# Side-chain substitutions in a nanobody against a DUF4864 protein

The target is a DUF4864 domain-containing protein from Rhodobacterales.

Target sequence: MWKIITLIVFTFCAAQAGASNNDEIKKTIENQIAAFKLNDFETAFSFATPFLKEKFGSAENFGQMVRNGYPMVWRPAKVIFLQSERYQHGHAQVVQIVDKNGKSHYLRYYMMEFDGSWHIGGVEFLRASDFSV

Starting nanobody, numbered sequentially like the target: QVQLVESGGGLVQAGGSLRLSCAASESVRNSNLMGWFRQAPGPEREFVATINRSSRSIYYRNSVKGRFTISRDNAKNTVYLQMNNMKPEDTAVYYCAAVADPDKDQWNLTLYWGQGTQVTVSS

The predicted pose of the binder on its target:
Amino acid sequence: MWKIITLIVFTFCAAQAGASNNDEIKKTIENQIAAFKLNDFETAFSFATPFLKEKFGSAENFGQMVRNGYPMVWRPAKVIFLQSERYQHGHAQVVQIVDKNGKSHYLRYYMMEFDGSWHIGGVEFLRASDFSV
Amino acid sequence: QVQLVESGGGLVQAGGSLRLSCAASESVRNSNLMGWFRQAPGPEREFVATINRSSRSIYYRNSVKGRFTISRDNAKNTVYLQMNNMKPEDTAVYYCAAVADPDKDQWNLTLYWGQGTQVTVSS
Repeated sequence: MWKIITLIVFTFCAAQAGASNNDEIKKTIENQIAAFKLNDFETAFSFATPFLKEKFGSAENFGQMVRNGYPMVWRPAKVIFLQSERYQHGHAQVVQIVDKNGKSHYLRYYMMEFDGSWHIGGVEFLRASDFSV
Repeated sequence: QVQLVESGGGLVQAGGSLRLSCAASESVRNSNLMGWFRQAPGPEREFVATINRSSRSIYYRNSVKGRFTISRDNAKNTVYLQMNNMKPEDTAVYYCAAVADPDKDQWNLTLYWGQGTQVTVSS
């Protein structure tokens, strides 16, 4: 029994070396949220694309935008990854964030690859119409 | 109307050079960031280089550092990519991109893309 598990692990280890985009995308989002929980806005901002870094100019400006406009991302109670899909320039990952009051927020993370690493290029709230069509 | 028009693609031998240009319409003249992406056969468009309006913030994909140089001419509203010592793995469609979303209260960004220009590096 353990010999079969070892063979499966060995095979899957070779497959894992081929890179899982979905796993890396989720890891990036999780790492940024972990940085928000520590108020480490420098680390949180490091996951942004160069485009977002230019837009906000500093980690402090970015952190202020997140705290003011996206408090459920700054202090989530629960993070649930939903569907992802190819987007013209990368991937769009839908994330359900449950806030401290138990309210769910649905966000689309636009992900872009830079130098083998996935970065967050934008985050938008999903409207009710995006779910009822 | 936002328009980005790439030019300068073509066939080049390995070790050779090409220069890409991207002419941007007036609606993106004040773009704070422009850049180049490329897509080889495969699902993902990959980052190549970015340059901000002042040319003081320049960022390269590691595999092109020392070989490629991004520059811009704000008077001509044009961004360039000088590609030297080209390799077969540089073969791709190259896309110009520009930012045109100034709203700093939003955690989103609108990127505008050109139509692409084919670059083929023969061995």

Every structure and binding outcome here is a prediction from a modeled interface, not a measurement.

## Design 1: p.Leu109Val

With p.Leu109Val, predicted binding rises. In the binder's CDR3, Leu109 rests against target Phe51, Leu52 and Lys55. The shorter valine keeps Phe51 and Lys55, while binder Lys104 loses a hydrogen bond to the Lys55 backbone. These losses do not explain the gain. This design becomes the template, the best so far, on which further substitutions are made.

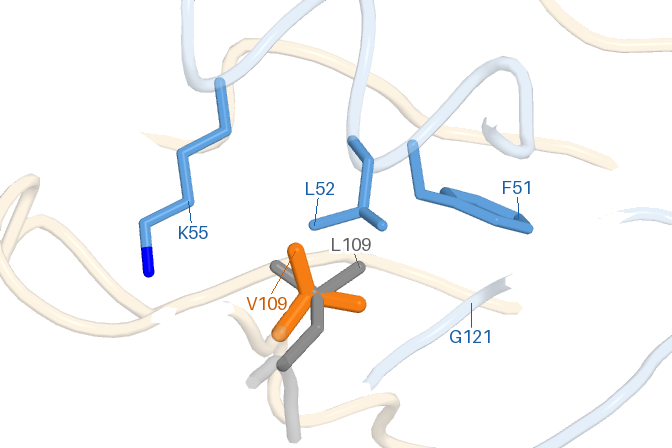
p.Leu109Val beside target Phe51, Leu52 and Lys55, with the old side chain gray, the new one orange and target residues blue. The close-ups each come from a single predicted structure, whose polar contacts are dashed; a bond that most other predictions lack is treated as absent in the text.

## Design 2: p.Asp105Phe + p.Trp107Leu

The modeled complex suggests that p.Asp105Phe + p.Trp107Leu loosens binding relative to the template. Binder Trp107, in CDR3, sits in a largely hydrophobic pocket formed by target Gln32, Phe36, Leu52, Phe62, Met65, Val66, Tyr70, Val73 and Val123. Leucine keeps the backbone hydrogen bonds to Tyr70 and Val123 and picks up Phe56, but loses Gln32, Phe36, Leu52, Met65 and Val73. Binder residue 105 only grazes Met65 either way. Poorer pocket filling is a plausible cause, though the pair cannot establish it.

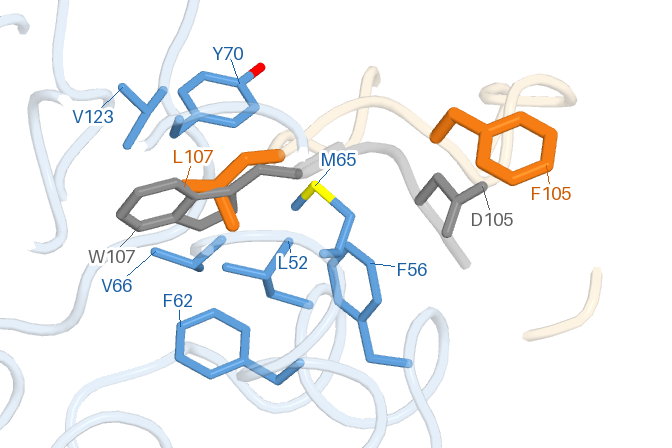
p.Asp105Phe + p.Trp107Leu with target Phe56, Phe62, Met65, Tyr70 and Val123.

## Design 3: p.Asn108Leu

The p.Asn108Leu variant shows essentially unchanged predicted binding. This CDR3 residue hydrogen-bonds to target Lys55 through its backbone, so the bond survives the swap. Leucine adds packing against target Tyr110 and Gly122 without evident benefit, and the template keeps Asn108.

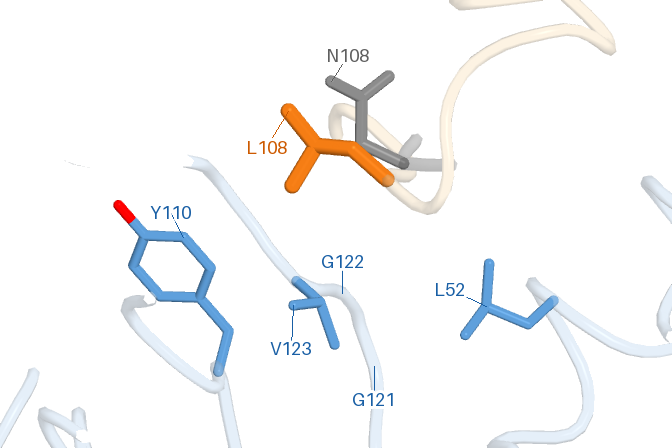
p.Asn108Leu near target Tyr110 and Gly122, with the old binder overlaid on the new pose.

## Design 4: p.Asp105Thr + p.Trp107Ser

Applied to the template, p.Asp105Thr + p.Trp107Ser strongly disfavors binding in the model. No reliable bound arrangement emerges, so the new contacts cannot be read. A small, polar serine would probably leave the tryptophan's pocket underfilled, but its effect is not separated from that of the threonine.

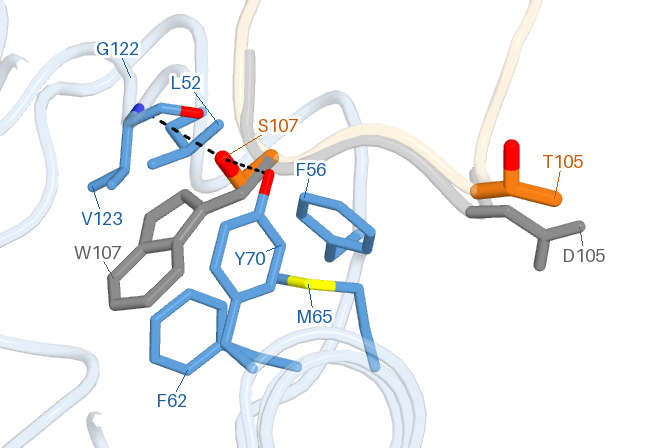
p.Asp105Thr + p.Trp107Ser with target Phe62, Met65, Tyr70 and Val123.

## Design 5: p.Asn32Leu

In this binder, p.Asn32Leu does not appreciably alter predicted binding. Asparagine and leucine alike only brush target Glu54 from CDR1, so added hydrophobicity apparently has little to work on. The template stands.

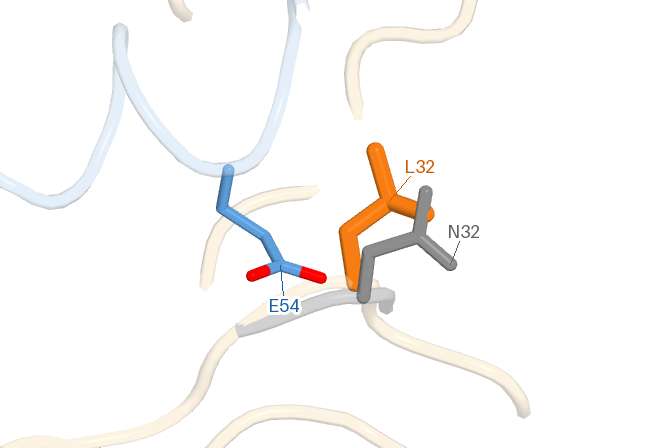
p.Asn32Leu near target Glu54, with the old binder overlaid on the new pose.

## Design 6: p.Thr50Glu + p.Asp101Glu

The pair p.Thr50Glu + p.Asp101Glu greatly weakens predicted binding. Binder Thr50, in CDR2, lies against target Phe51, whereas glutamate meets Pro50 instead. In CDR3, lengthening Asp101 breaks its salt bridge with target Lys55: keeping a charge does not guarantee keeping its geometry. Either that loss or the new charge near a hydrophobic surface could be responsible.

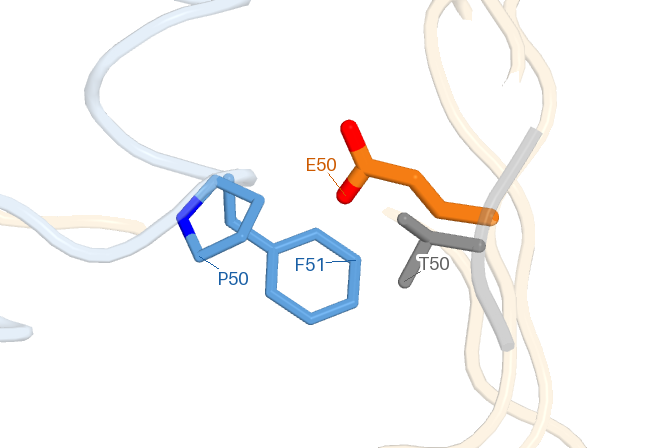
p.Thr50Glu beside target Pro50 and Phe51.

## Design 7: p.Trp107Ile

With p.Trp107Ile, binding drops sharply, per the model. Isoleucine preserves the backbone hydrogen bonds but no longer reaches target Gln32, Phe36, Phe62 or Val73. This lone substitution suggests that hydrophobicity is not enough, and that the pocket favors the broad indole ring.

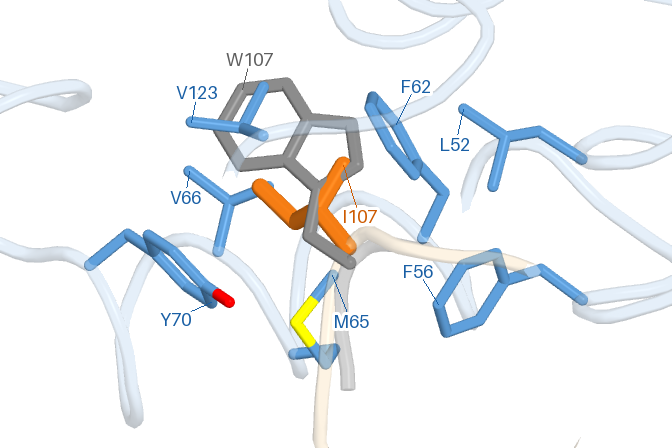
p.Trp107Ile among target Leu52, Phe62, Met65, Val66, Tyr70 and Val123.

## Design 8: p.Lys104Tyr + p.Val109Phe

The modeled complex suggests that p.Lys104Tyr + p.Val109Phe loosens binding. In CDR3, tyrosine packs against target Lys55, which Lys104 only skims. Binder Phe109 keeps target Phe51 and trades Lys55 for Leu52 and Gly121, while binder Leu111 loses target Met112. The added bulk may displace the loop, but neither ring can be singled out.

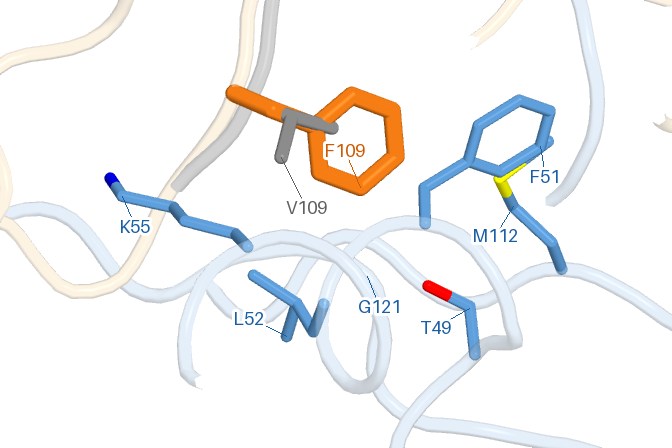
p.Val109Phe with target Phe51, Leu52, Lys55 and Gly121.

## Design 9: p.Lys104Gln

The p.Lys104Gln variant shows about the same predicted binding as the template. Glutamine replaces glancing contacts with target Lys55, Phe56 and Met65 with a hydrogen bond to the Lys55 backbone. Such a bond may merely replace one to water. The template keeps Lys104.

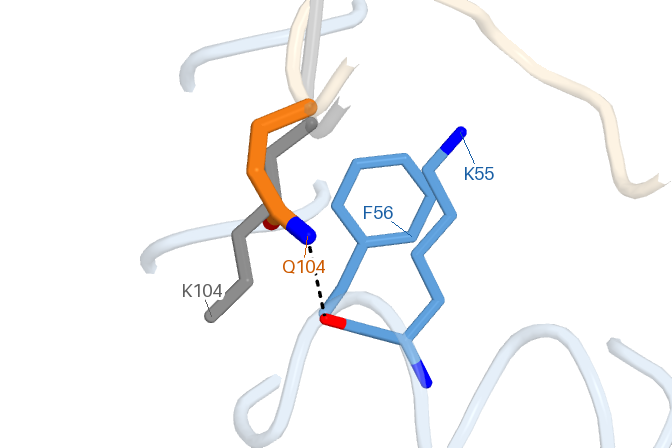
p.Lys104Gln beside target Lys55 and Phe56.

## Design 10: p.Trp107Leu

Applied alone to the template, p.Trp107Leu disfavors binding in the model. Leucine again touches target Phe56, Phe62, Val66 and Tyr70 while giving up much of the pocket, including Phe36 and Val73. This substitution is therefore enough for a loss like that in Design 2.

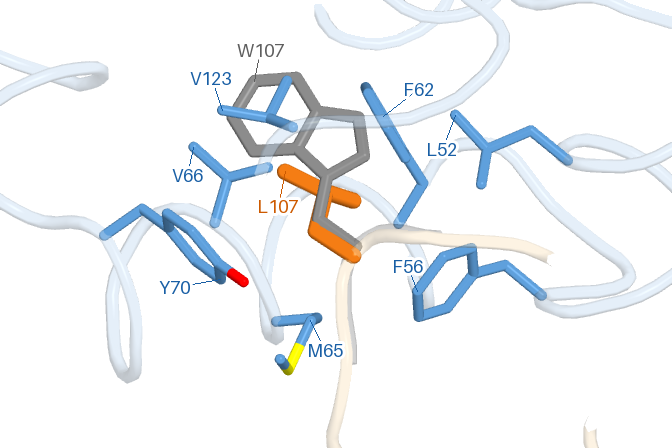
p.Trp107Leu among target Phe56, Phe62, Val66 and Tyr70.

## Design 11: p.Thr50Asp + p.Leu111Val

In this binder, p.Thr50Asp + p.Leu111Val reduces predicted binding. Aspartate leaves target Phe51 and scarcely reaches Pro50. In CDR3, valine retains Phe51 but loses the leucine's contact with target Met112. Both changes thin the hydrophobic packing, and either may contribute.

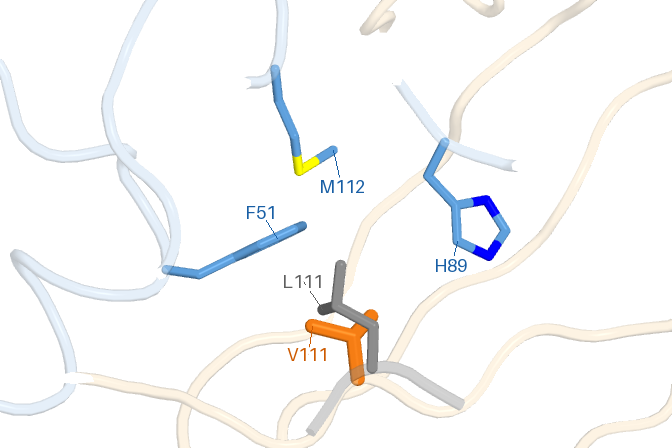
p.Leu111Val with target Phe51, His89 and Met112.

## Design 12: p.Leu33Ala

The substitution p.Leu33Ala improves predicted binding. From CDR1, alanine touches target Phe51 and Glu54 just as leucine does, and binder Ser57 gains a hydrogen bond to Glu54. The smaller side chain may let neighboring residues settle against the target. This design, carrying Ala33 and Val109, becomes the template.

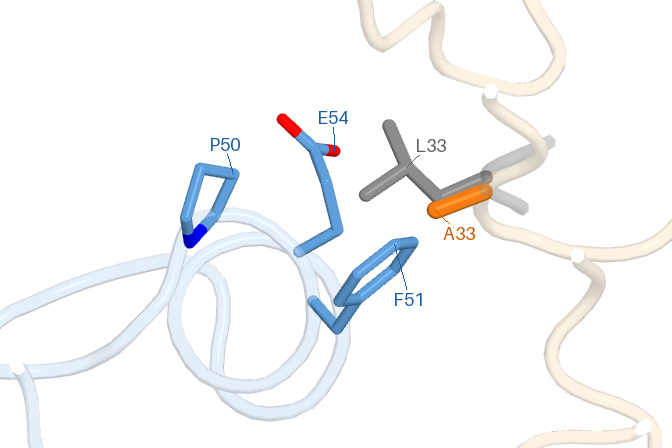
p.Leu33Ala beside target Pro50, Phe51 and Glu54.

## Design 13: p.Ala33Trp + p.Lys104Tyr

With p.Ala33Trp + p.Lys104Tyr, modeled binding drops steeply. Tryptophan adds packing on target Pro50 and a hydrogen bond to Glu54, and tyrosine again leans on Lys55. However, binder framework residue Phe37 loses target Phe51 and Phe114. Crowding at position 33 would fit the previous design, though the tyrosine may share the blame.

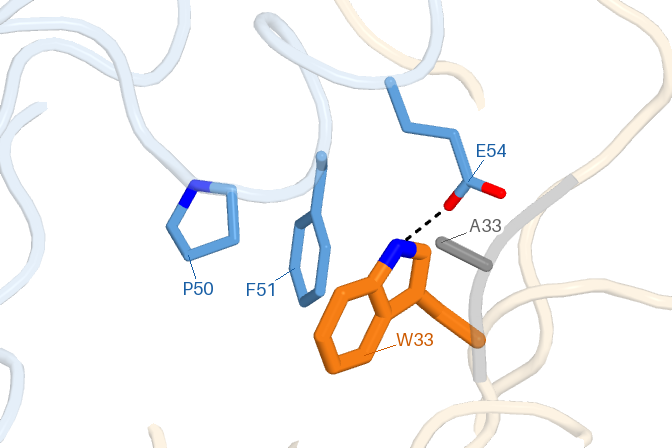
p.Ala33Trp against target Pro50, Phe51 and Glu54.

## Design 14: p.Trp107Thr

The modeled complex suggests that p.Trp107Thr loosens binding. Threonine hydrogen-bonds to target Tyr70 and the Val123 backbone, but its packing shrinks to Phe56, Met65 and Tyr70. The polar bonds may compensate in part, which could explain why the penalty is milder than isoleucine's on the earlier template.

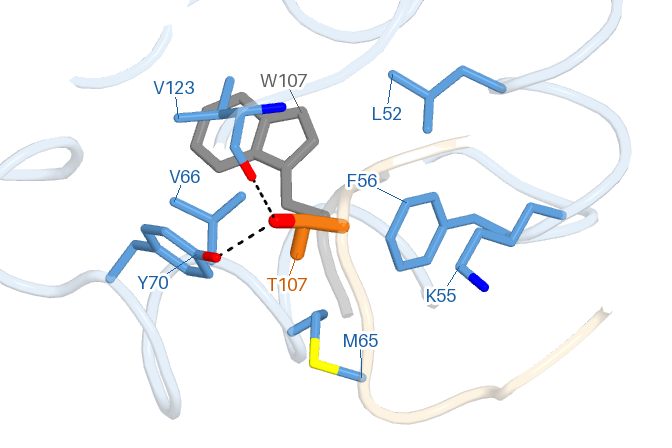
p.Trp107Thr with target Phe56, Met65, Tyr70 and Val123.

## Design 15: p.Thr50Ser

The p.Thr50Ser variant shows reduced predicted binding. Serine still touches target Phe51, but binder Phe37 loses target Phe114 and binder Ser57 loses its bond to Glu54. Threonine's methyl group may help seat this face, consistent with the losses in both designs carrying an acid here.

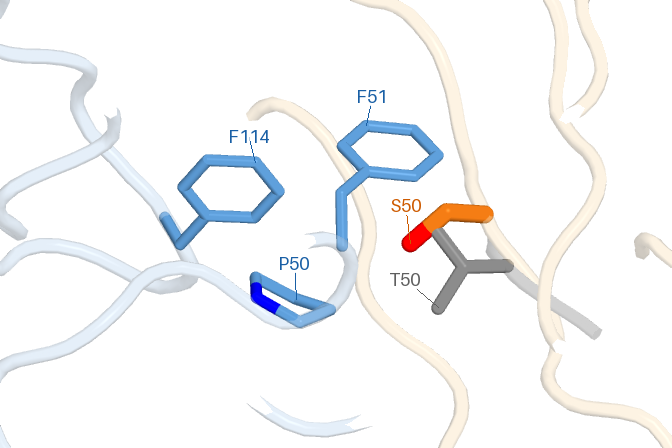
p.Thr50Ser with target Pro50, Phe51 and Phe114.

## Design 16: p.Asp103Asn

Applied to the template, p.Asp103Asn is binding-neutral in the model. This CDR3 residue bonds to target Lys55 through its backbone before and after, so its charge appears dispensable. The template keeps Asp103.

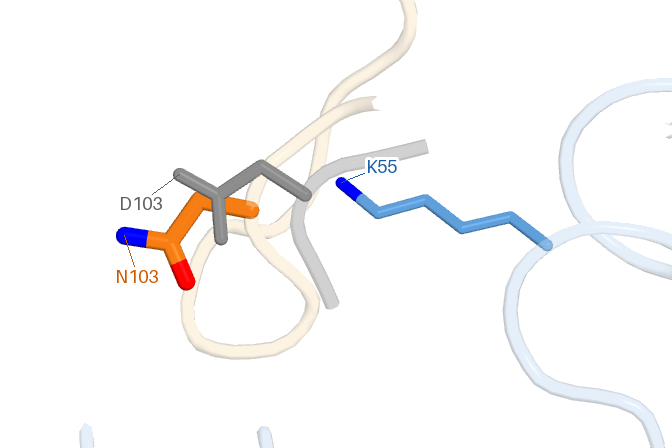
p.Asp103Asn beside target Lys55.

## Design 17: p.Gln106Pro + p.Asn108Gln

In this binder, p.Gln106Pro + p.Asn108Gln boosts predicted binding. Both residues flank Trp107 and keep their backbone hydrogen bonds to target Lys55. Proline adds packing on target Met65 and may stiffen the loop, while the longer glutamine reaches target Glu124 with a hydrogen bond. Binder Asp105 takes over Asp103's backbone bond to Lys55, and Ser57 loses its bond to Glu54. Credit cannot be divided between the substitutions, and both enter the template.

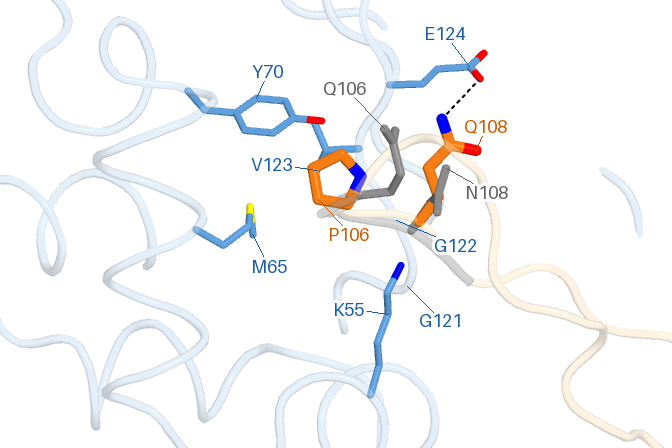
p.Gln106Pro + p.Asn108Gln with target Lys55, Met65 and Glu124.

## Design 18: p.Asp103Asn

On the new template, p.Asp103Asn has no clear effect on predicted binding. Either residue now makes only marginal contact with target Lys55, again suggesting that this charge matters little. The template is unchanged.

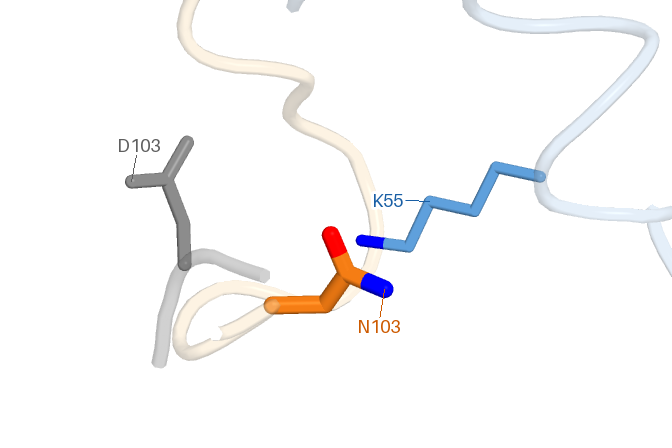
p.Asp103Asn near target Lys55.

## The resulting nanobody

The best overall is Design 17, carrying p.Leu33Ala + p.Gln106Pro + p.Asn108Gln + p.Leu109Val. Its interface is modeled with confidence, and its predicted binding is far better than the starting nanobody's.

Final sequence: QVQLVESGGGLVQAGGSLRLSCAASESVRNSNAMGWFRQAPGPEREFVATINRSSRSIYYRNSVKGRFTISRDNAKNTVYLQMNNMKPEDTAVYYCAAVADPDKDPWQVTLYWGQGTQVTVSS

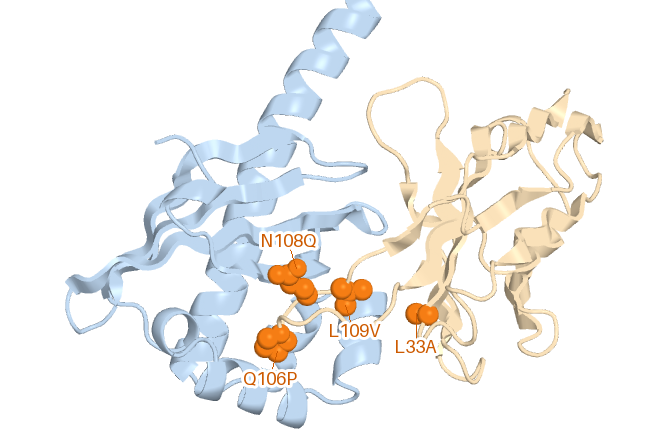
The final complex, with the target pale blue, the binder pale orange and side chains that differ from the start as orange spheres.

## What the target wants from a binder

Above all, the predictions favor tryptophan at binder position 107, filling the pocket lined by target Phe36, Leu52, Phe62, Met65, Val66, Tyr70, Val73 and Val123. Leucine, isoleucine and threonine all fall short. Around it they favor Pro106 and Gln108 as a pair, with the loop backbone bonded to target Lys55.

Near target Phe51, the models prefer compact side chains: alanine at binder position 33, valine at 109 and threonine at 50. Binder framework residues Phe37, Phe47 and Trp113 pack across target His89, Met112 and Phe114, and binder Glu44 pairs with target Arg86, although no substitution tests these residues.

The predictions argue against shrinking binder residue 107 or trimming Thr50. On the weaker evidence of paired substitutions, they also discourage acids at 50 and large rings at 33, 104 or 109. The lone changes at 32, 103 and 104 make little difference, and extra contacts by themselves are a poor guide to predicted binding.